The target was TorS, the sensor of the TMAO reductase system, from Cognatishimia; the sequence used may be a single domain of it.

Target sequence: MLDHQKINQLRNDLGAEGFAEIVDIFYEEVEEVFGRIQNDGASGTDMHFLKGSGANVGFAAFSKTCQIAEHSLNEGAQADLDAVRSSFYQSKQAFVAEFLEDQS

Starting nanobody, numbered sequentially along its chain: QVQLVESGGGLVQAGGSLRLSCAASGITSSIEQVGWYRQAPGKERELVAGIELKSGFPYYADSVKGRFTISRDNAKNTVYLQMNSLKPEDTAVYYCAAFVLRGNPRAYWGQGTQVTVSS

Modelled complex:
Amino acid sequence: MLDHQKINQLRNDLGAEGFAEIVDIFYEEVEEVFGRIQNDGASGTDMHFLKGSGANVGFAAFSKTCQIAEHSLNEGAQADLDAVRSSFYQSKQAFVAEFLEDQS
Amino acid sequence: QVQLVESGGGLVQAGGSLRLSCAASGITSSIEQVGWYRQAPGKERELVAGIELKSGFPYYADSVKGRFTISRDNAKNTVYLQMNSLKPEDTAVYYCAAFVLRGNPRAYWGQGTQVTVSS
């Protein structure tokens, strides 16, 4: 699920190119973290970073999933990292689908 | 320019299985993810399953987790959805979608294939 209002406001404020650059940077940051945690495991700090980054671009469901993982890791429990990855990829698809619906 | 053709739909009894195929043609090198969506009459289209093509990482809606499996055959530019333990609530038109997510974002959609699960 996406925060549609926030996404539209960011697109309007930054213009199409500026918004696309912010989203591309966000994607690179998330994929870099995913690559690192695959090798080294995840920390609460990793999930805190992803939570904030997701919220900033309007990936609300991804941000919430990261918050749940952050809480679990901070308590010394296991986190469902497949759920974090799943939420990211689902949000990327939804973002394109809603972008095209808004443009048509 | 990407064309998607779904196949494999049909009528099946509850508890049965079907395998859907999505064959892609055209300029497919920029496609990053492929997903299966479904739309039942009077409902909004919903994600069922998807796959990130570079890594092969699959993901599923909660309603189908453990029953459906998405997979790919890169040599054939084809993505499959194996649907097991089908329920009447799985009845819908199933659409394949291919996504370009960077640069010039865009989605390509197939025409859909009907899946009907009788009780």

The site was a helical surface running from target D82 to E101, with D24 and Y27 alongside. The starting nanobody met it with its three CDR loops and neighbouring framework residues. All structures and binding outcomes here came from computer prediction, and none was measured in an assay. Each candidate was built on and compared with the template, the best design up to that point.

## Candidate 1

E52M and F57Y in CDR2, with A107I in CDR3, were predicted to impair binding severely. In the template, binder E52 lay against target Y89, binder F57 covered target D82, R85, S86 and Y89, and binder A107 only grazed the surface. The candidate could not be placed reliably, leaving the cause unresolved.

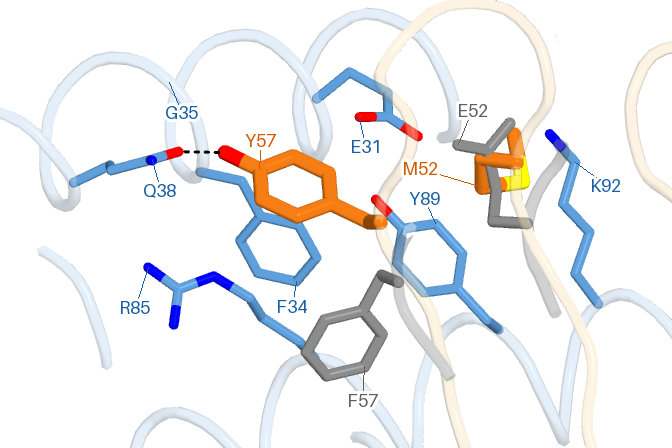
F57Y and E52M near target R85, Y89 and K92, with old side chains gray, new ones orange and target residues blue. Dashes in these pictures mark polar contacts in a single prediction; the discussion ignores those that don't recur across predictions.

## Candidate 2

E32T in CDR1, paired with F57Y, was predicted to destabilize the complex greatly. Binder E32 had only brushed target K92, and no dependable pose emerged. F57Y had now appeared in both setbacks, so its added hydroxyl may have fitted poorly, though it was never tried alone.

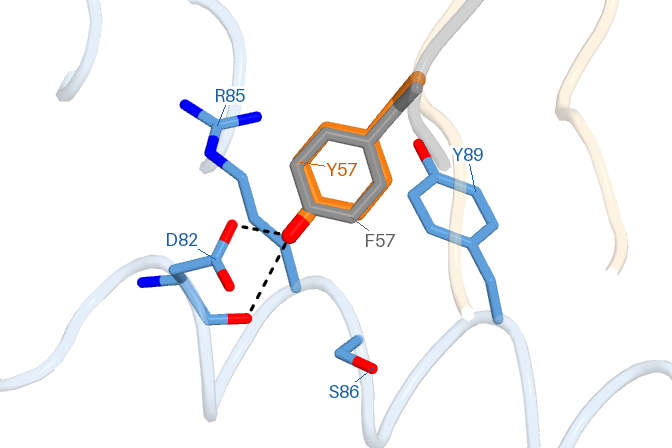
F57Y beside target D82, R85, S86 and Y89.

## Candidate 3

The CDR3 substitutions F99G and R102M were predicted to impair binding sharply. Binder F99 had rested on target Q93 and V96, while binder R102 lay against target Y27 and formed salt bridges with E28 and E31. The new pose was uncertain, but losing both a ring and a positive charge plausibly removed too much support.

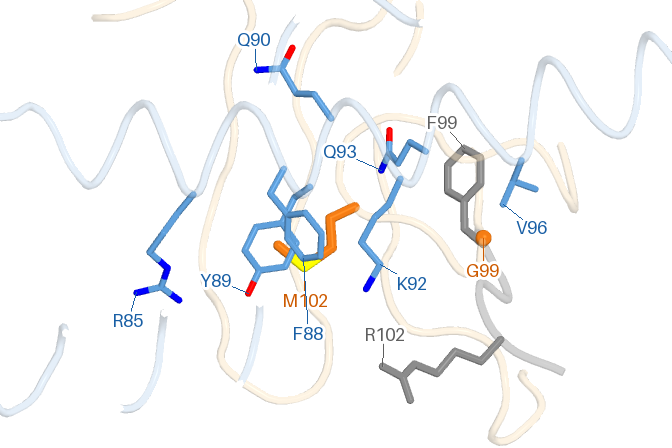
R102M and F99G, laid onto the template's pose, with target Y89, K92, Q93 and V96.

## Candidate 4

With S55G and F57G in CDR2, the complex was predicted to be destabilized. Binder S55 had been marginal to target R85 and Y89, whereas F57 packed on both. Glycines offer no side chain and loosen a loop, which might explain the lack of a settled pose.

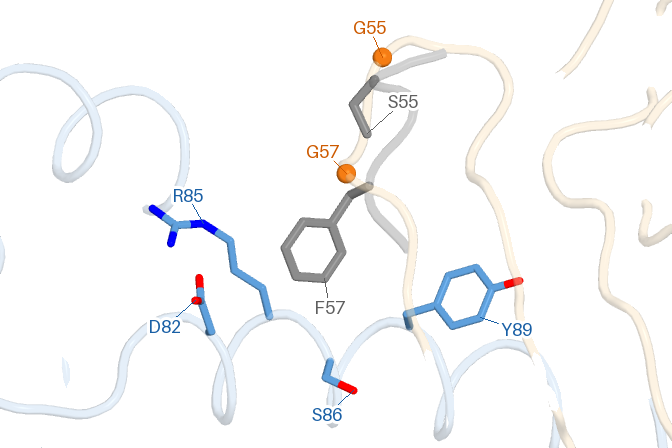
F57G and S55G near target D82, R85, S86 and Y89.

## Candidate 5

V34N in CDR1 and P105H in CDR3 left predicted binding essentially unchanged. Binder position 34 stayed at the fringe of target Q93. Where the proline had skimmed target V96 and L100, the histidine packed on them and hydrogen-bonded to target D24. Binder R102 lost its packing on target Y27, perhaps offsetting the gain. The starting design remained the template.

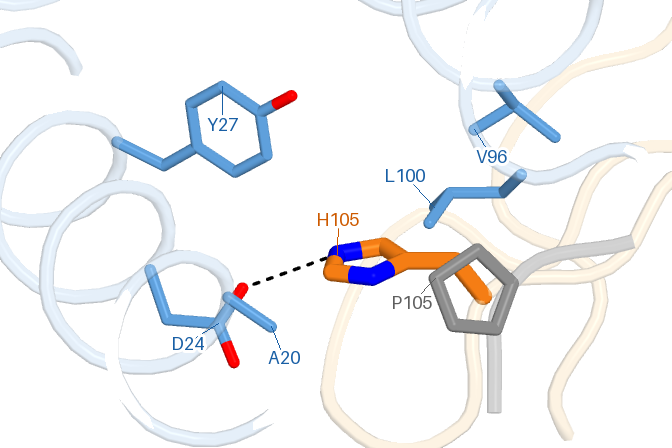
P105H among target D24, Y27, V96 and L100.

## Candidate 6

Combining Y59T in CDR2 with R102E and A107I in CDR3 was predicted to destabilize the complex severely. Binder Y59 had spanned target S86, Y89, Q90 and Q93, hydrogen-bonding to the last. Threonine has far less reach, and a glutamate at 102 would face the acidic target E28 and E31. Either could have mattered, but the model found no convincing arrangement.

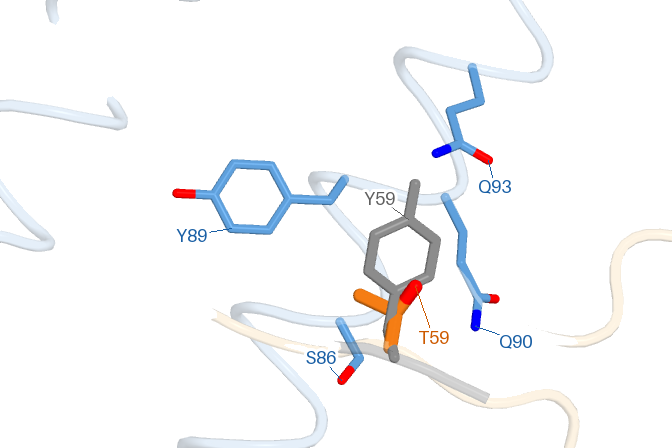
Y59T facing target S86, Y89, Q90 and Q93.

## Candidate 7

Q33A and G35L in CDR1, together with F99M, were predicted to impair binding greatly. Binder Q33 had packed on target Y89 and hydrogen-bonded to Q93, which binder G35 only just reached. Alanine cannot make that bond, and leucine may have crowded the space. Without a trustworthy pose, neither effect could be separated from that of F99M.

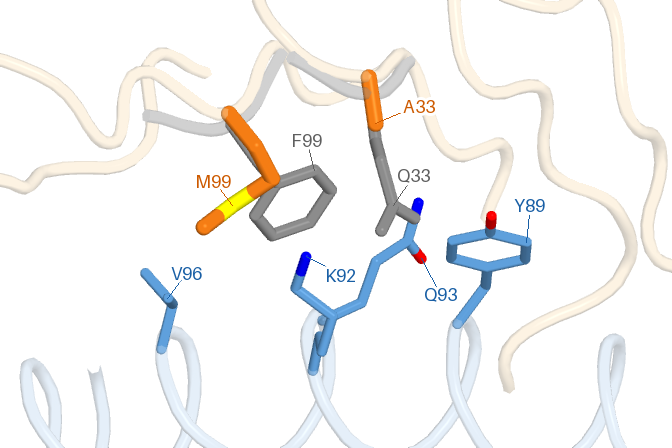
F99M and Q33A, laid onto the template's pose, with target Y89, K92, Q93 and V96.

## Candidate 8

R102M and G103S in CDR3 were predicted to impair binding. Methionine could not keep the arginine's salt bridges to target E28 and E31, and binder G103 had scarcely met target D24. The placement was again unclear. Every replacement of R102 had accompanied a setback, suggesting that its charge helped this template, although none was isolated.

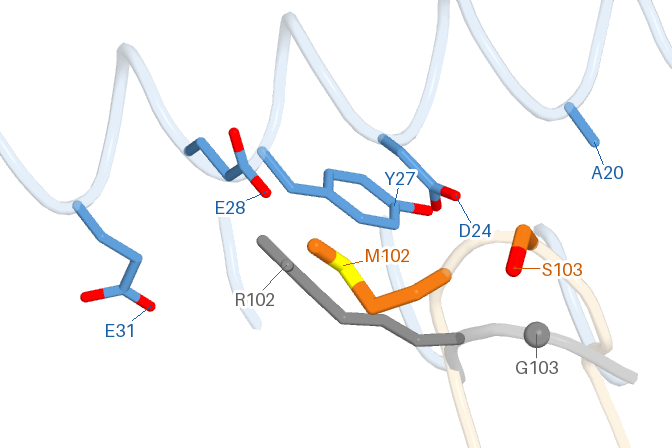
R102M and G103S near target D24, Y27, E28 and E31.

## Candidate 9

The pair E32D and R106Y, in CDR1 and CDR3, was predicted to destabilize the complex. Both binder residues had been peripheral, E32 near target K92 and R106 near target V96 and L100. The candidate had no well-defined pose, and those faint contacts did not explain the result.

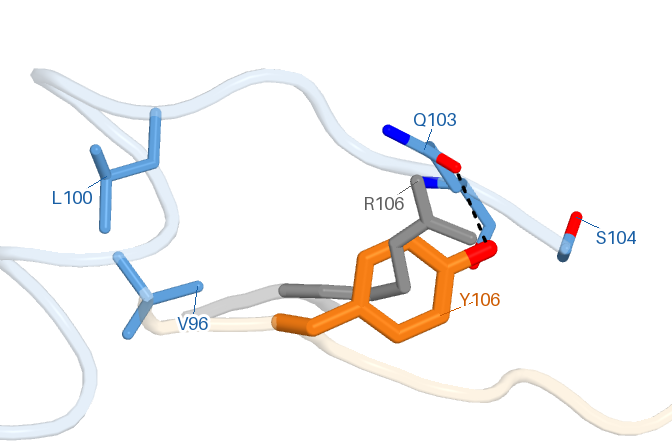
R106Y near target V96 and L100.

## Candidate 10

F99M and L101E in CDR3 were predicted to improve binding. Methionine kept the ring's packing on target Q93 and V96. Glutamate preserved the leucine's contacts with target K92 and V96 and added a salt bridge to K92. Binder Q33 also moved its hydrogen bond from target Q93 to the backbone of Y89. The charge pair was a plausible source of the gain, though the substitutions were not separated. Both entered the template.

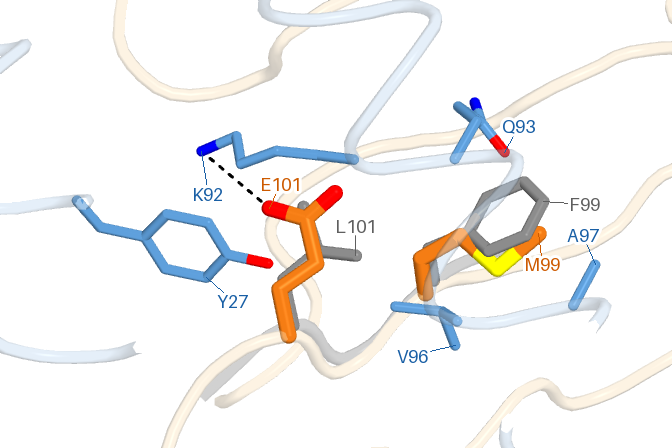
L101E and F99M against target K92, Q93 and V96.

## Candidate 11

F57M and M99T were predicted to stabilize the complex. Binder M57 kept the ring's contacts with target R85 and Y89 but let go of S86. Binder T99 still packed on target V96, and its hydroxyl allowed a hydrogen bond to Q93 that methionine had not made.

The framework contacts shifted too. Binder Y37 and Y59 gave up their hydrogen bonds to target Q93, Y37 instead packed on and bonded to target E98, and binder L47 settled against Q93. The smaller residue at 99 may have let the nanobody seat differently. Both substitutions were carried forward.

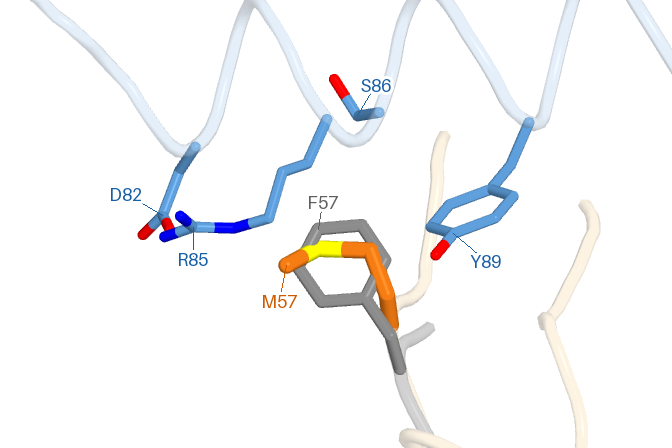
F57M beside target D82, R85, S86 and Y89.

## Candidate 12

M57F and T99F, with V100E in CDR3, were predicted to impair binding severely. Binder F57 again covered target D82 and S86 as well as R85 and Y89, while F99 packed on target Q93 and V96 without the threonine's hydrogen bond. Binder position 100 remained marginal.

Binder Y37 swung back from target E98 to Q93, and binder L47 lost Q93. Binder E32 gained a salt bridge to target K92 but approached the like-charged target E31. Broader coverage by the rings did not mean better predicted binding.

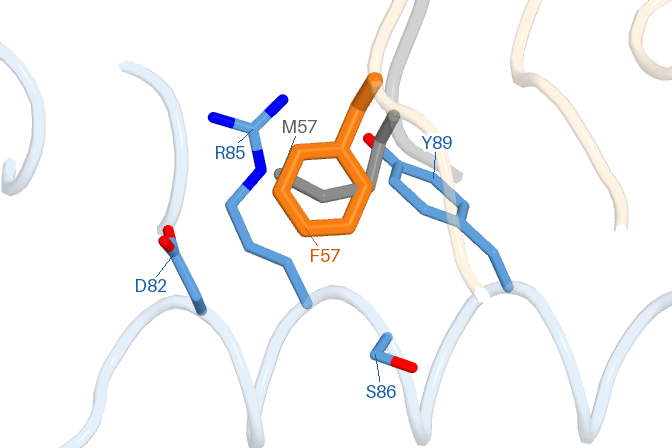
M57F against target D82, R85, S86 and Y89.

## Candidate 13

E32D, E52D and G103R made no appreciable difference to predicted binding. Binder D52 packed on target Y89 as the glutamate had, and neither D32 nor R103 held a steady contact. Binder Y59 gained packing on target Q93, while binder E101 lost its salt bridge to target K92 and its contact with V96. That salt bridge was apparently not indispensable here. The template was kept.

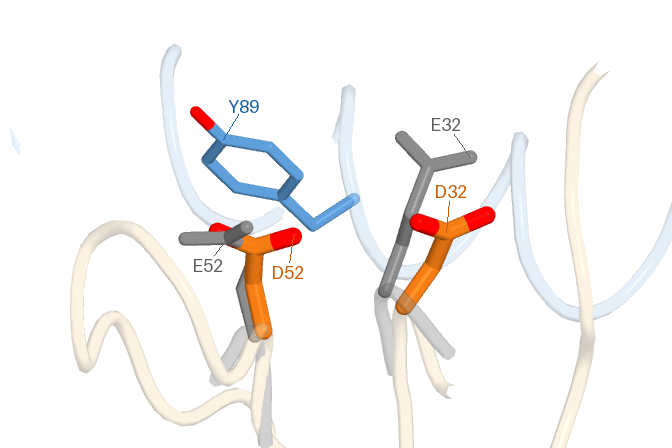
E52D and E32D, with target Y89.

## Candidate 14

With only E52D and G103R, the predicted stability of the complex again held level. Binder D52 stayed on target Y89, and R103 now formed a salt bridge with target D24, which the glycine had hardly reached. An exposed charge pair competes with water, which may be why it brought no clear gain. Comparison with candidate 13 suggested that E32D mattered little.

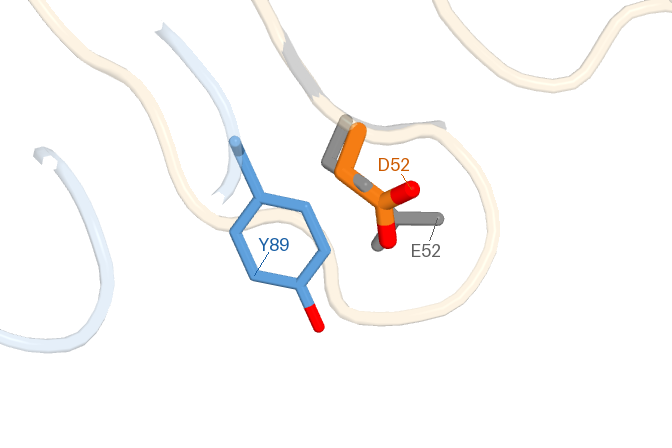
E52D next to target Y89.

## Candidate 15

G35T and E101D were predicted to destabilize the complex greatly. Binder E101 had packed on target K92 and V96 and paired with the lysine's charge, and the shorter aspartate may have fallen short. Alternatively, threonine may have crowded binder position 35 near target Q93, as leucine might have in candidate 7. No reliable pose was available to decide.

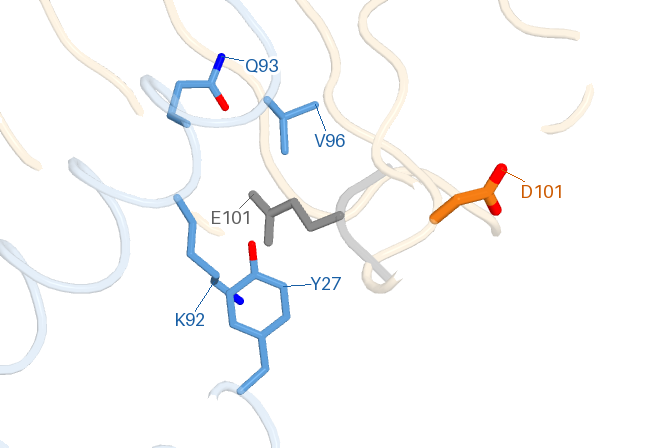
E101D, laid onto the template's pose, with target K92, Q93 and V96.

## Candidate 16

T99F and V100E were predicted to impair binding. As in candidate 12, binder position 99 lost its hydrogen bond to target Q93, and E100 only grazed target V96. The same shifts of binder Y37, L47 and E32 followed. The loss was milder, however, and the candidates differed only at binder position 57, which favored methionine over phenylalanine in this background.

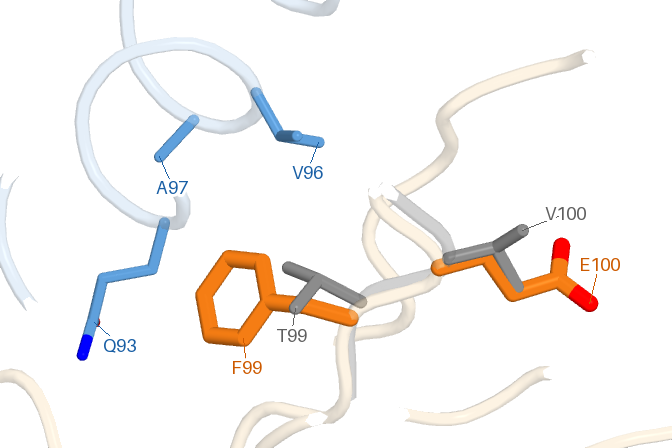
T99F and V100E near target Q93, V96 and A97.

## Candidate 17

E32D, E52D and V100F were predicted to improve binding. Binder D32 made no steady contact, D52 stayed on target Y89, and F100, like the valine, only skimmed target V96. Binder Y59 gained packing on target Q93, but binder A97 lost a backbone hydrogen bond to Q93 and binder E101 left V96.

These contacts did not explain the gain. The aspartates had been neutral alongside G103R, so F100 may have helped, perhaps by shaping CDR3, but it was not tested alone. All three substitutions were kept.

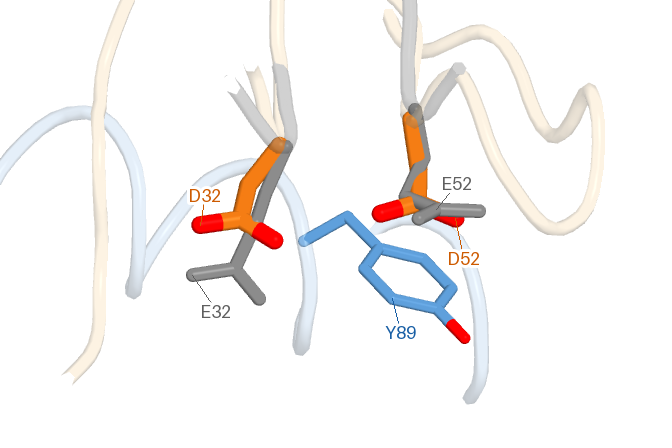
E52D and E32D shown with target Y89.

## The final design

Candidate 17 was the best overall, carrying E32D, E52D, F57M, F99T, V100F and L101E. It was predicted to bind far better than the starting nanobody, with a confidently modelled interface.

Final sequence: QVQLVESGGGLVQAGGSLRLSCAASGITSSIDQVGWYRQAPGKERELVAGIDLKSGMPYYADSVKGRFTISRDNAKNTVYLQMNSLKPEDTAVYYCAATFERGNPRAYWGQGTQVTVSS

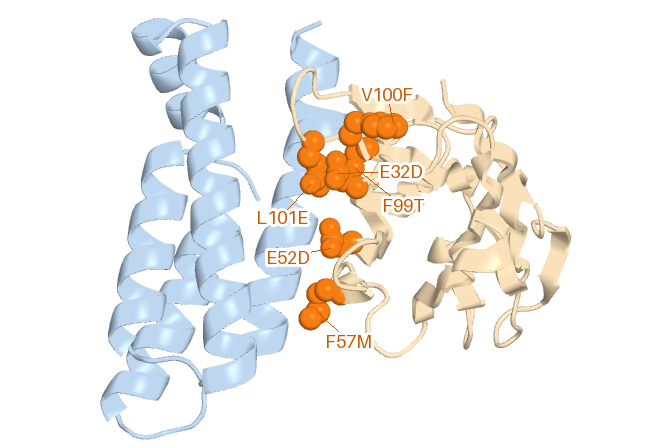
The whole final complex, with the target pale blue, the binder pale orange and side chains that differ from the start as orange spheres.

## What the target wants

The predictions favored an interface centred on target Y89 and Q93. Binder Q33, D52, M57 and Y59 surrounded Y89, with Q33 bonding to its backbone. Either acidic residue served at binder position 52, while flexible methionine suited 57 better than phenylalanine. At 99, the preferred designs had a small hydroxyl side chain that bonded to target Q93 and packed on V96. At 101, they had a glutamate long enough to pack on target K92 and pair with its charge.

Framework aromatics extended the modelled interface, binder Y37 bonding to target E98 and binder W109 to target E101, while binder L47 lay on target Q93 and binder P105 on target V96 and L100. Phenylalanine at binder position 100 accompanied the last gain, for unclear reasons.

The predictions disfavored candidates with tyrosine or glycine at binder position 57, a side chain at 35, a shortened residue at 33, 59 or 101, or a return to phenylalanine at 99 with glutamate at 100. Replacing binder R102 also went poorly in the starting design, although it was not among the final contacts. These warnings all came from combined substitutions, so each remained tentative. Extra polar contacts to target D24 brought no predicted benefit.